# Nanobody mutants against a Sporosarcina DUF2577 protein

The target was a DUF2577 domain-containing protein from an unclassified Sporosarcina, and the sequence used may represent one domain of it.

Target sequence: MQLGKEVQNEGDAYSKMAKFIRKQGRNETSTMTFGRIVSAPPEIEMKVDHDDEVYDKGDIYIAERLTAHKRRADITGLVIASPMTANGLGPHTHKLESISLKEAEIFYLDELKEGDRVLVEWDEDNMKFIIIDRVVSYK

Starting nanobody (VHH, 116 residues): EVQLQASGGGLVQAGGSLRLSCAASRSLLRFRNTGWYRQAPGKQRELVASIRFSGKPRYPDSVKGRFAISRDNAENTVYLQMNSLKPEDTAVYYCNTKFGLGEEFWGQGTQVTVSS

Folding the sequences together gives this model.
């Protein structure tokens, strides 16, 4: 979940990060830049900084974690405690118990949305942009 | 370095057509995108057509349906077909290509003048 408000001067913050990466990376042919999602998946559209073109799903790979997806997991160590003390049922002790969920399905629903700021790699060999992650800036 | 040669401008009556050419000094197969821009006196330069590496074109609403961009990879040339020209299309037209993330190349302008 994103914390705080959307950054109003996001262009400035991302520009400073790009300068920092160039200074630290020492690679004069950088393969990374920033972009902004202008239409959400599946008909994804993205603008890349300093480029007037709008790229679409045929030009873009997206890291799966940034899509709606699911995973299977075993969940252990859950603790169940009784909520009865709030209602004044008297002085009772409640046993804390641990449970396990086997083969639970976890649905990740925080996919890319319009307006999201992203870190993007240009893969020249395949002529594709790869959206690596969502980025935020806190004030 | 990439050299871009824009040509095909001229004077044409409203309703007429022109075809602009942008010849590149090296292969267009590795260009990320190529675009045509125009600038009228006192106005900012604006994009009027682009073609991405994949060959897919894009147009702003002001020219959609009237302009068509295409690419000839064998001749290393990008074309802009301009139909149903209006006096408002009068401008200097420039082609531009982007290569990788940091390289951008501009052609010299070609004047298009549309008389009423």

The site combined an acidic stretch of the target, from Asp51 to Asp59, with a neighbouring patch formed by Thr31 to Thr33, Trp122, Glu124, Met127 and Phe129. All structures and binding effects described here were computed, not measured. Each mutant was made from the best design so far, called the template, and compared with it. Residues are numbered sequentially along each chain, without an antibody numbering scheme.

## Arg52Ile and Arg58Trp

This CDR2 double mutant ranked far worse, and the template was kept. Binder Arg52 had formed salt bridges with target Glu53, Asp56 and Asp59, while binder Arg58 had paired with target Glu53. The mutant could not be placed reliably. Losing positive charge beside an acidic surface was a likely cause, although the mutations' separate effects were unresolved.

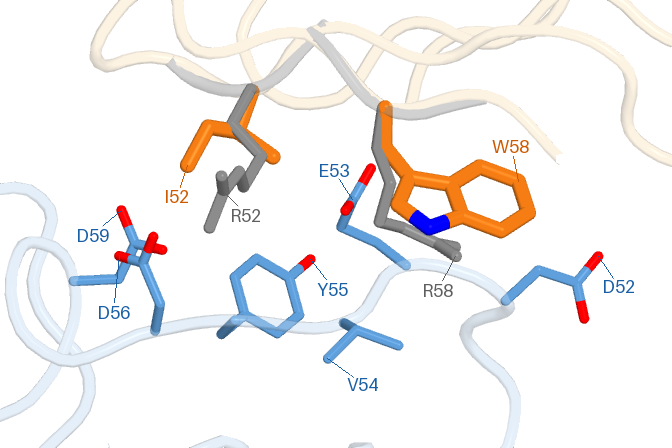
Arg52Ile and Arg58Trp laid onto the earlier pose near target Glu53, Asp56 and Asp59, with old side chains gray, new ones orange and target residues blue. Each close-up shows one of several predicted models, with close polar atoms joined by dashes; only those that persist from model to model count as bonds in the text.

## Phe53Tyr

Phe53Tyr in CDR2 was predicted to boost binding and became the template. Both rings rested against target Met127, but the pose shifted and binder Arg30 also reached that methionine. The added hydroxyl showed no hydrogen bond, so the gain may have come from the altered fit.

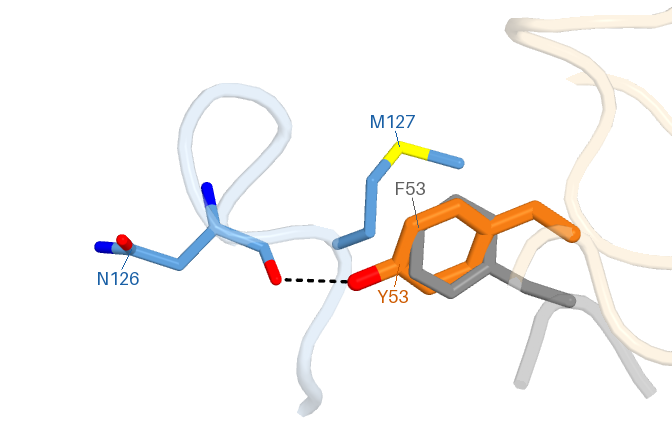
Phe53Tyr beside target Asn126 and Met127.

## Gly100Asn

The CDR3 mutant Gly100Asn ranked about level with the template and was not retained. Glycine had only grazed target Trp122, whereas asparagine hydrogen-bonded to it. Elsewhere, binder Asn33 traded a hydrogen bond to target Glu53 for packing, which may have offset any benefit.

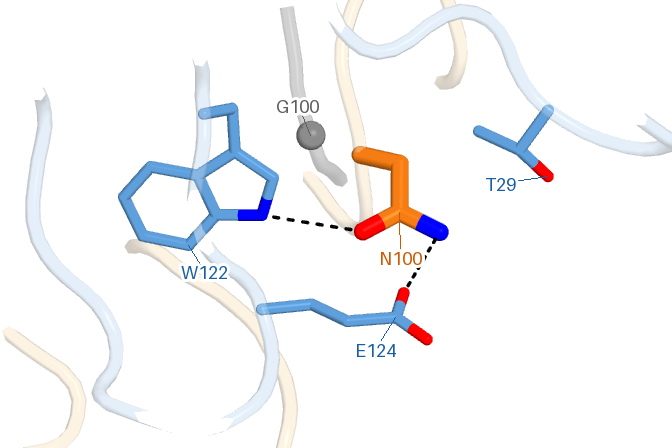
Gly100Asn with target Thr29, Trp122 and Glu124.

## Gly102Tyr

With Gly102Tyr in CDR3, the design ranked better and replaced the template. Glycine had made no persistent contact, while tyrosine hydrogen-bonded to the backbone of target Met32. This new anchor apparently outweighed the hydrogen bond between binder Asn33 and target Glu53, which was lost as the pose moved.

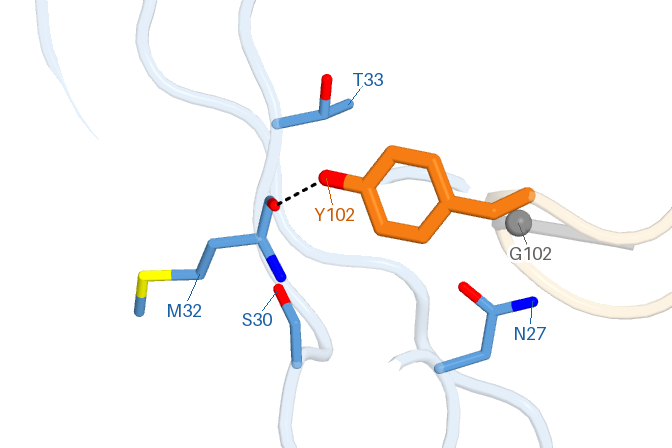
Gly102Tyr near target Ser30, Met32 and Thr33, with the old binder laid onto the new pose.

## Arg32Tyr

Arg32Tyr in CDR1 was predicted to diminish binding sharply and was discarded. Tyrosine preserved packing against target Trp122 and Phe129 but lost the salt bridge to target Asp51 and the hydrogen bond to target Tyr55. The pose shifted, breaking hydrogen bonds from binder Arg30, Asn33 and Tyr37, although Asn33 regained one to target Glu53. Arginine probably suited this spot because it can both lie against aromatic rings and pair with an acid.

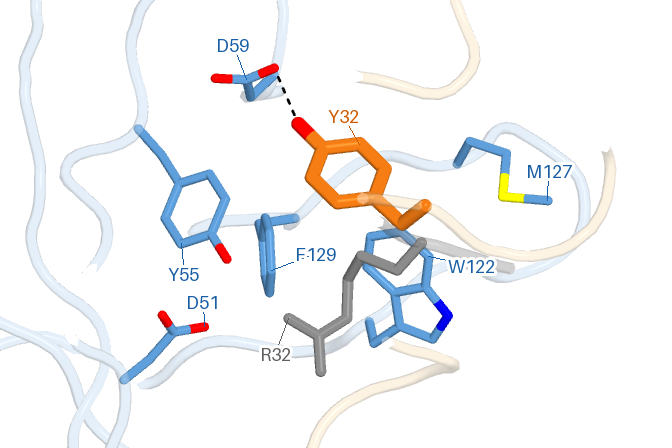
Arg32Tyr among target Asp51, Tyr55, Trp122 and Phe129.

## Glu103Pro

The Glu103Pro mutant ranked far worse and was dropped. No dependable pose emerged, yet this CDR3 glutamate had only brushed target Asn27, so its contacts did not explain the result. Proline restricts the backbone and may have distorted the loop carrying binder Leu101 and Tyr102.

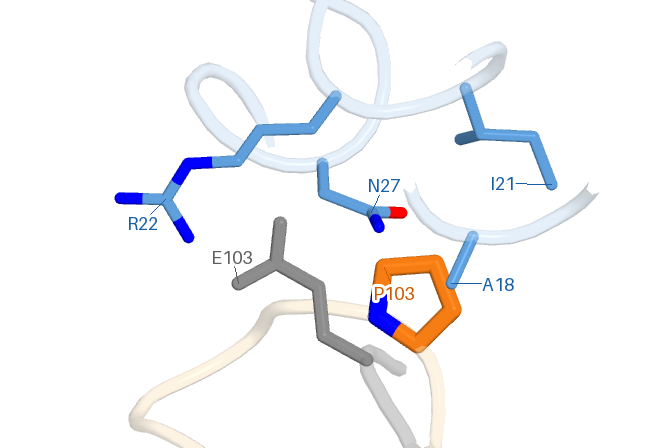
Glu103Pro laid onto the earlier pose near target Ile21, Arg22 and Asn27.

## Gly100Ile

Gly100Ile was predicted to diminish binding, so glycine stayed. Marginal contact with target Trp122 gave way to equally marginal contact with target Glu124. In the shifted pose, binder Tyr102 hydrogen-bonded to target Thr33 instead of the Met32 backbone. Disturbing that anchor may have cost more than was gained, even with a new salt bridge between binder Arg58 and target Glu45.

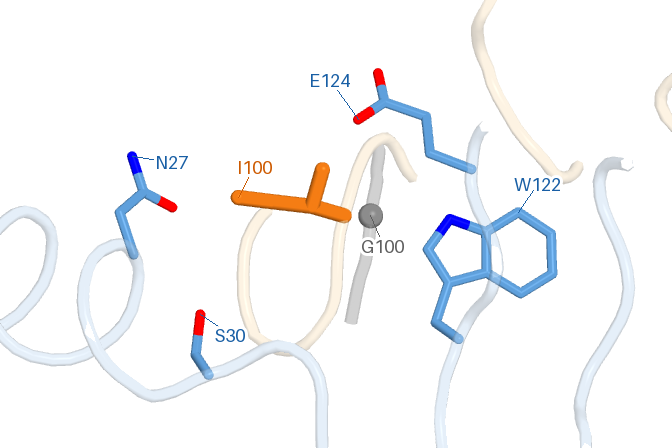
Gly100Ile with target Ser30, Trp122 and Glu124.

## Phe105Tyr

Predicted binding was essentially unchanged by Phe105Tyr, which was not adopted. Neither ring at this CDR3 position touched the target consistently, so the hydroxyl presumably had little to contribute.

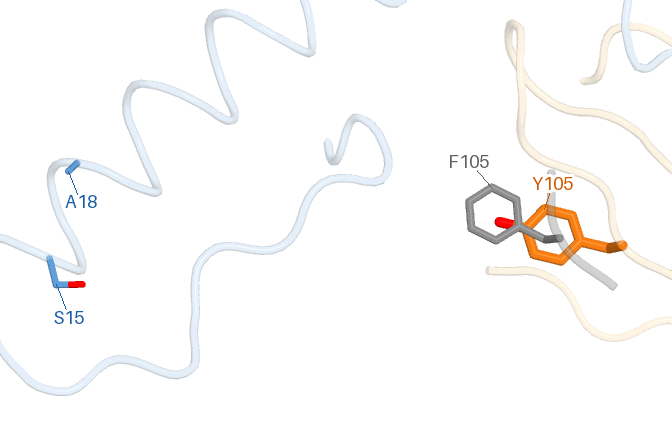
Phe105Tyr with target Ser15 and Ala18.

## Asn33Val

Asn33Val in CDR1 ranked better and was carried forward. Asparagine had hydrogen-bonded to target Tyr55, whereas valine packed against both Tyr55 and Glu53 of the target. As the pose adjusted, binder Ser54 and Arg58 gained hydrogen bonds to target Asp59 and the Asp52 backbone, respectively, while binder Tyr37 lost some packing. A compact nonpolar side chain seemed to fit the ring and the glutamate's carbon stem, perhaps seating CDR2 better.

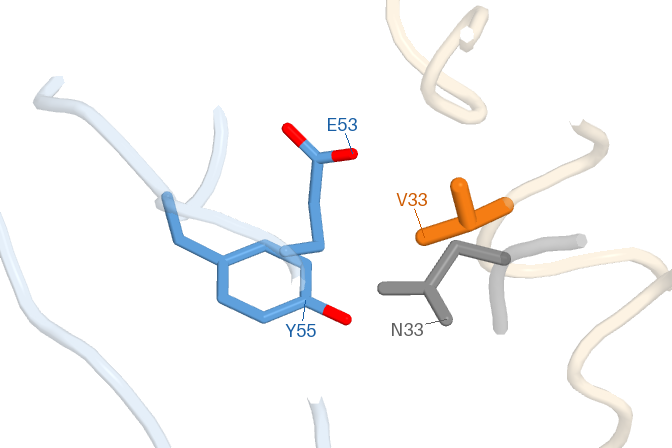
Asn33Val beside target Glu53 and Tyr55.

## Gly100Tyr

Gly100Tyr left the ranking about the same, and the template stood. The ring lay against target Glu124, in place of glycine's slight contact with target Trp122. Packing against a polar loop residue apparently offered little.

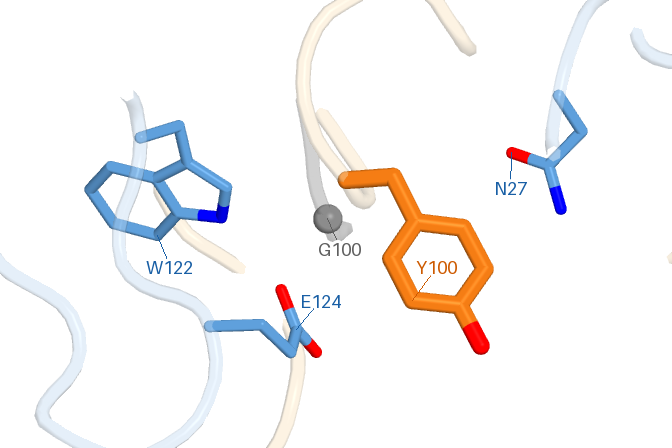
Gly100Tyr with target Asn27, Trp122 and Glu124.

## Glu104Lys

The CDR3 charge reversal Glu104Lys had little effect on predicted binding and was set aside. Glutamate had lacked a stable partner, while lysine hydrogen-bonded to the backbone of target His50. The pose moved, adding packing by binder Tyr37 and Tyr102 but breaking the bond between binder Ser54 and target Asp59. These changes may have cancelled out.

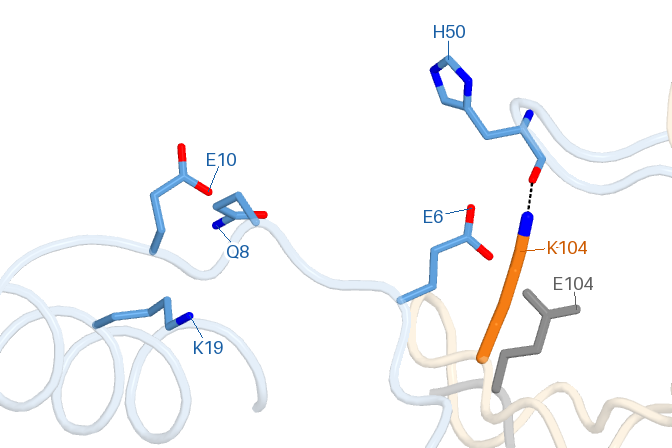
Glu104Lys with target Glu10, Lys19 and His50.

## Gly100Thr

The Gly100Thr mutant ranked alongside the template, which was kept. Threonine made no lasting contact, even with target Trp122, which glycine had skimmed. Like isoleucine, it branches close to the backbone, so branching alone did not account for the earlier penalty.

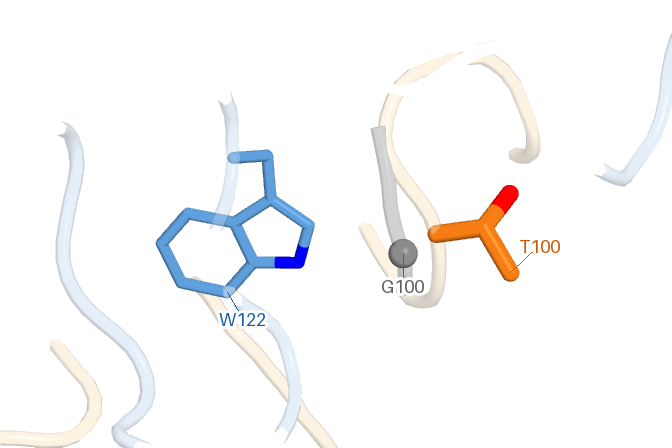
Gly100Thr near target Trp122.

## Leu28Asn and Lys56Arg

Together, Leu28Asn in CDR1 and Lys56Arg in CDR2 were predicted to boost binding, and both entered the template. Binder position 28 had no steady contact before or after. Binder Arg56 kept the salt bridge to target Asp56 and added packing against it, plausibly through its broad, flat guanidinium group. Binder Arg30 gained contacts with target Met127 and the Asp125 backbone, while binder Arg52 and Arg58 each lost some contact, with Arg52 also gaining packing against target Asp59. Neither mutation was tested alone, so the credit could not be divided.

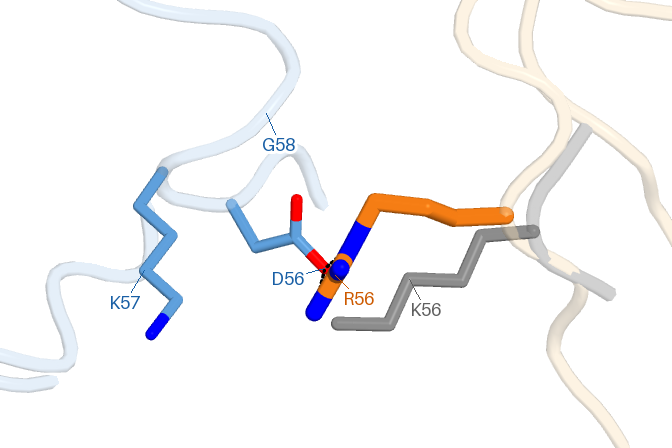
Lys56Arg beside target Asp56, Lys57 and Gly58.

## Arg52Asp

Arg52Asp in CDR2 ranked far worse and was rejected. Arginine had lain against target Tyr55 and paired with target Glu53, Asp56 and Asp59, whereas the mutant had no credible pose. A short, negative side chain would probably be repelled by these acids. This fitted the earlier double mutant, which also lacked the arginine.

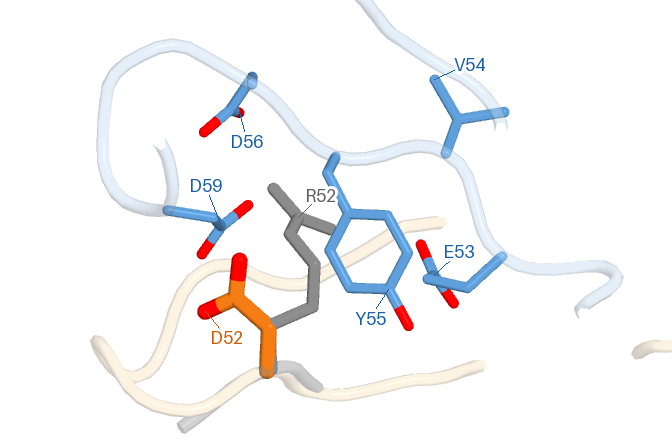
Arg52Asp laid onto the earlier pose near target Glu53, Tyr55, Asp56 and Asp59.

## Ser50Leu

Ser50Leu in CDR2 was predicted to diminish binding greatly and was not kept. Serine's hydrogen bond to target Glu53 was replaced by packing, and binder Tyr37 lost its hydrogen bond to target Asp52. Binder Arg52 and Arg58 also lost some packing. The bulkier leucine probably crowded this polar cluster while depriving the glutamate of a partner.

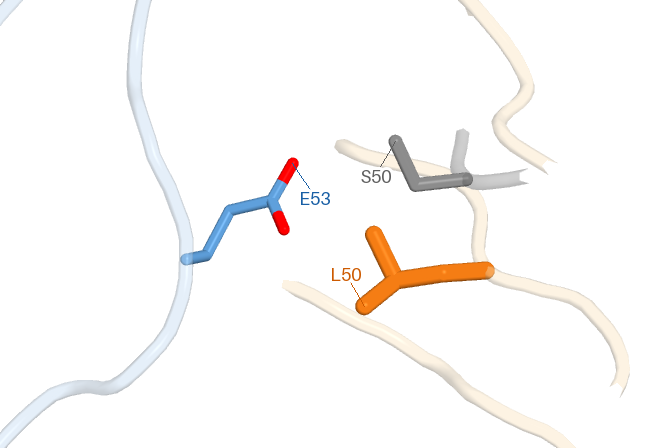
Ser50Leu beside target Glu53.

## Final design and interface preferences

The best design carried Leu28Asn, Asn33Val, Phe53Tyr, Lys56Arg and Gly102Tyr. It ranked far better than the start, and its interface was predicted with confidence.

Final sequence: EVQLQASGGGLVQAGGSLRLSCAASRSNLRFRVTGWYRQAPGKQRELVASIRYSGRPRYPDSVKGRFAISRDNAENTVYLQMNSLKPEDTAVYYCNTKFGLYEEFWGQGTQVTVSS

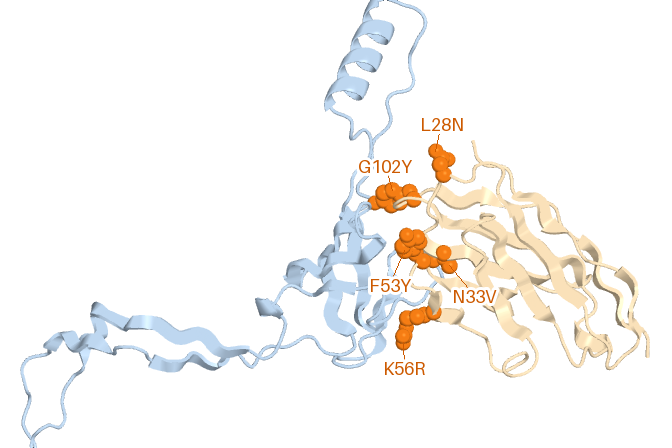
The final complex, with the target pale blue, the binder pale orange and side chains that differ from the start as orange spheres.

The predictions favored positive charge precisely placed against the target's acidic stretch. Binder Arg32 paired with target Asp51, and binder Arg52 with target Glu53, Asp56 and Asp59. Binder Arg56 and Arg58 added salt bridges, although their individual worth was not isolated. Binder position 50 favored a small hydrogen-bonding residue and position 33 a compact nonpolar one. On the neighbouring patch, tyrosine was preferred at binder position 53, against target Met127, and at 102, reaching the target Met32 backbone. Binder Arg30 and Leu101 also contacted this patch but were never varied.

The predictions argued against removing the positive charge at binder position 32 or 52, and against leucine at 50, isoleucine at 100 or proline at 103. No substitution tried at binder positions 100, 104 or 105 improved the ranking, even when it added a hydrogen bond.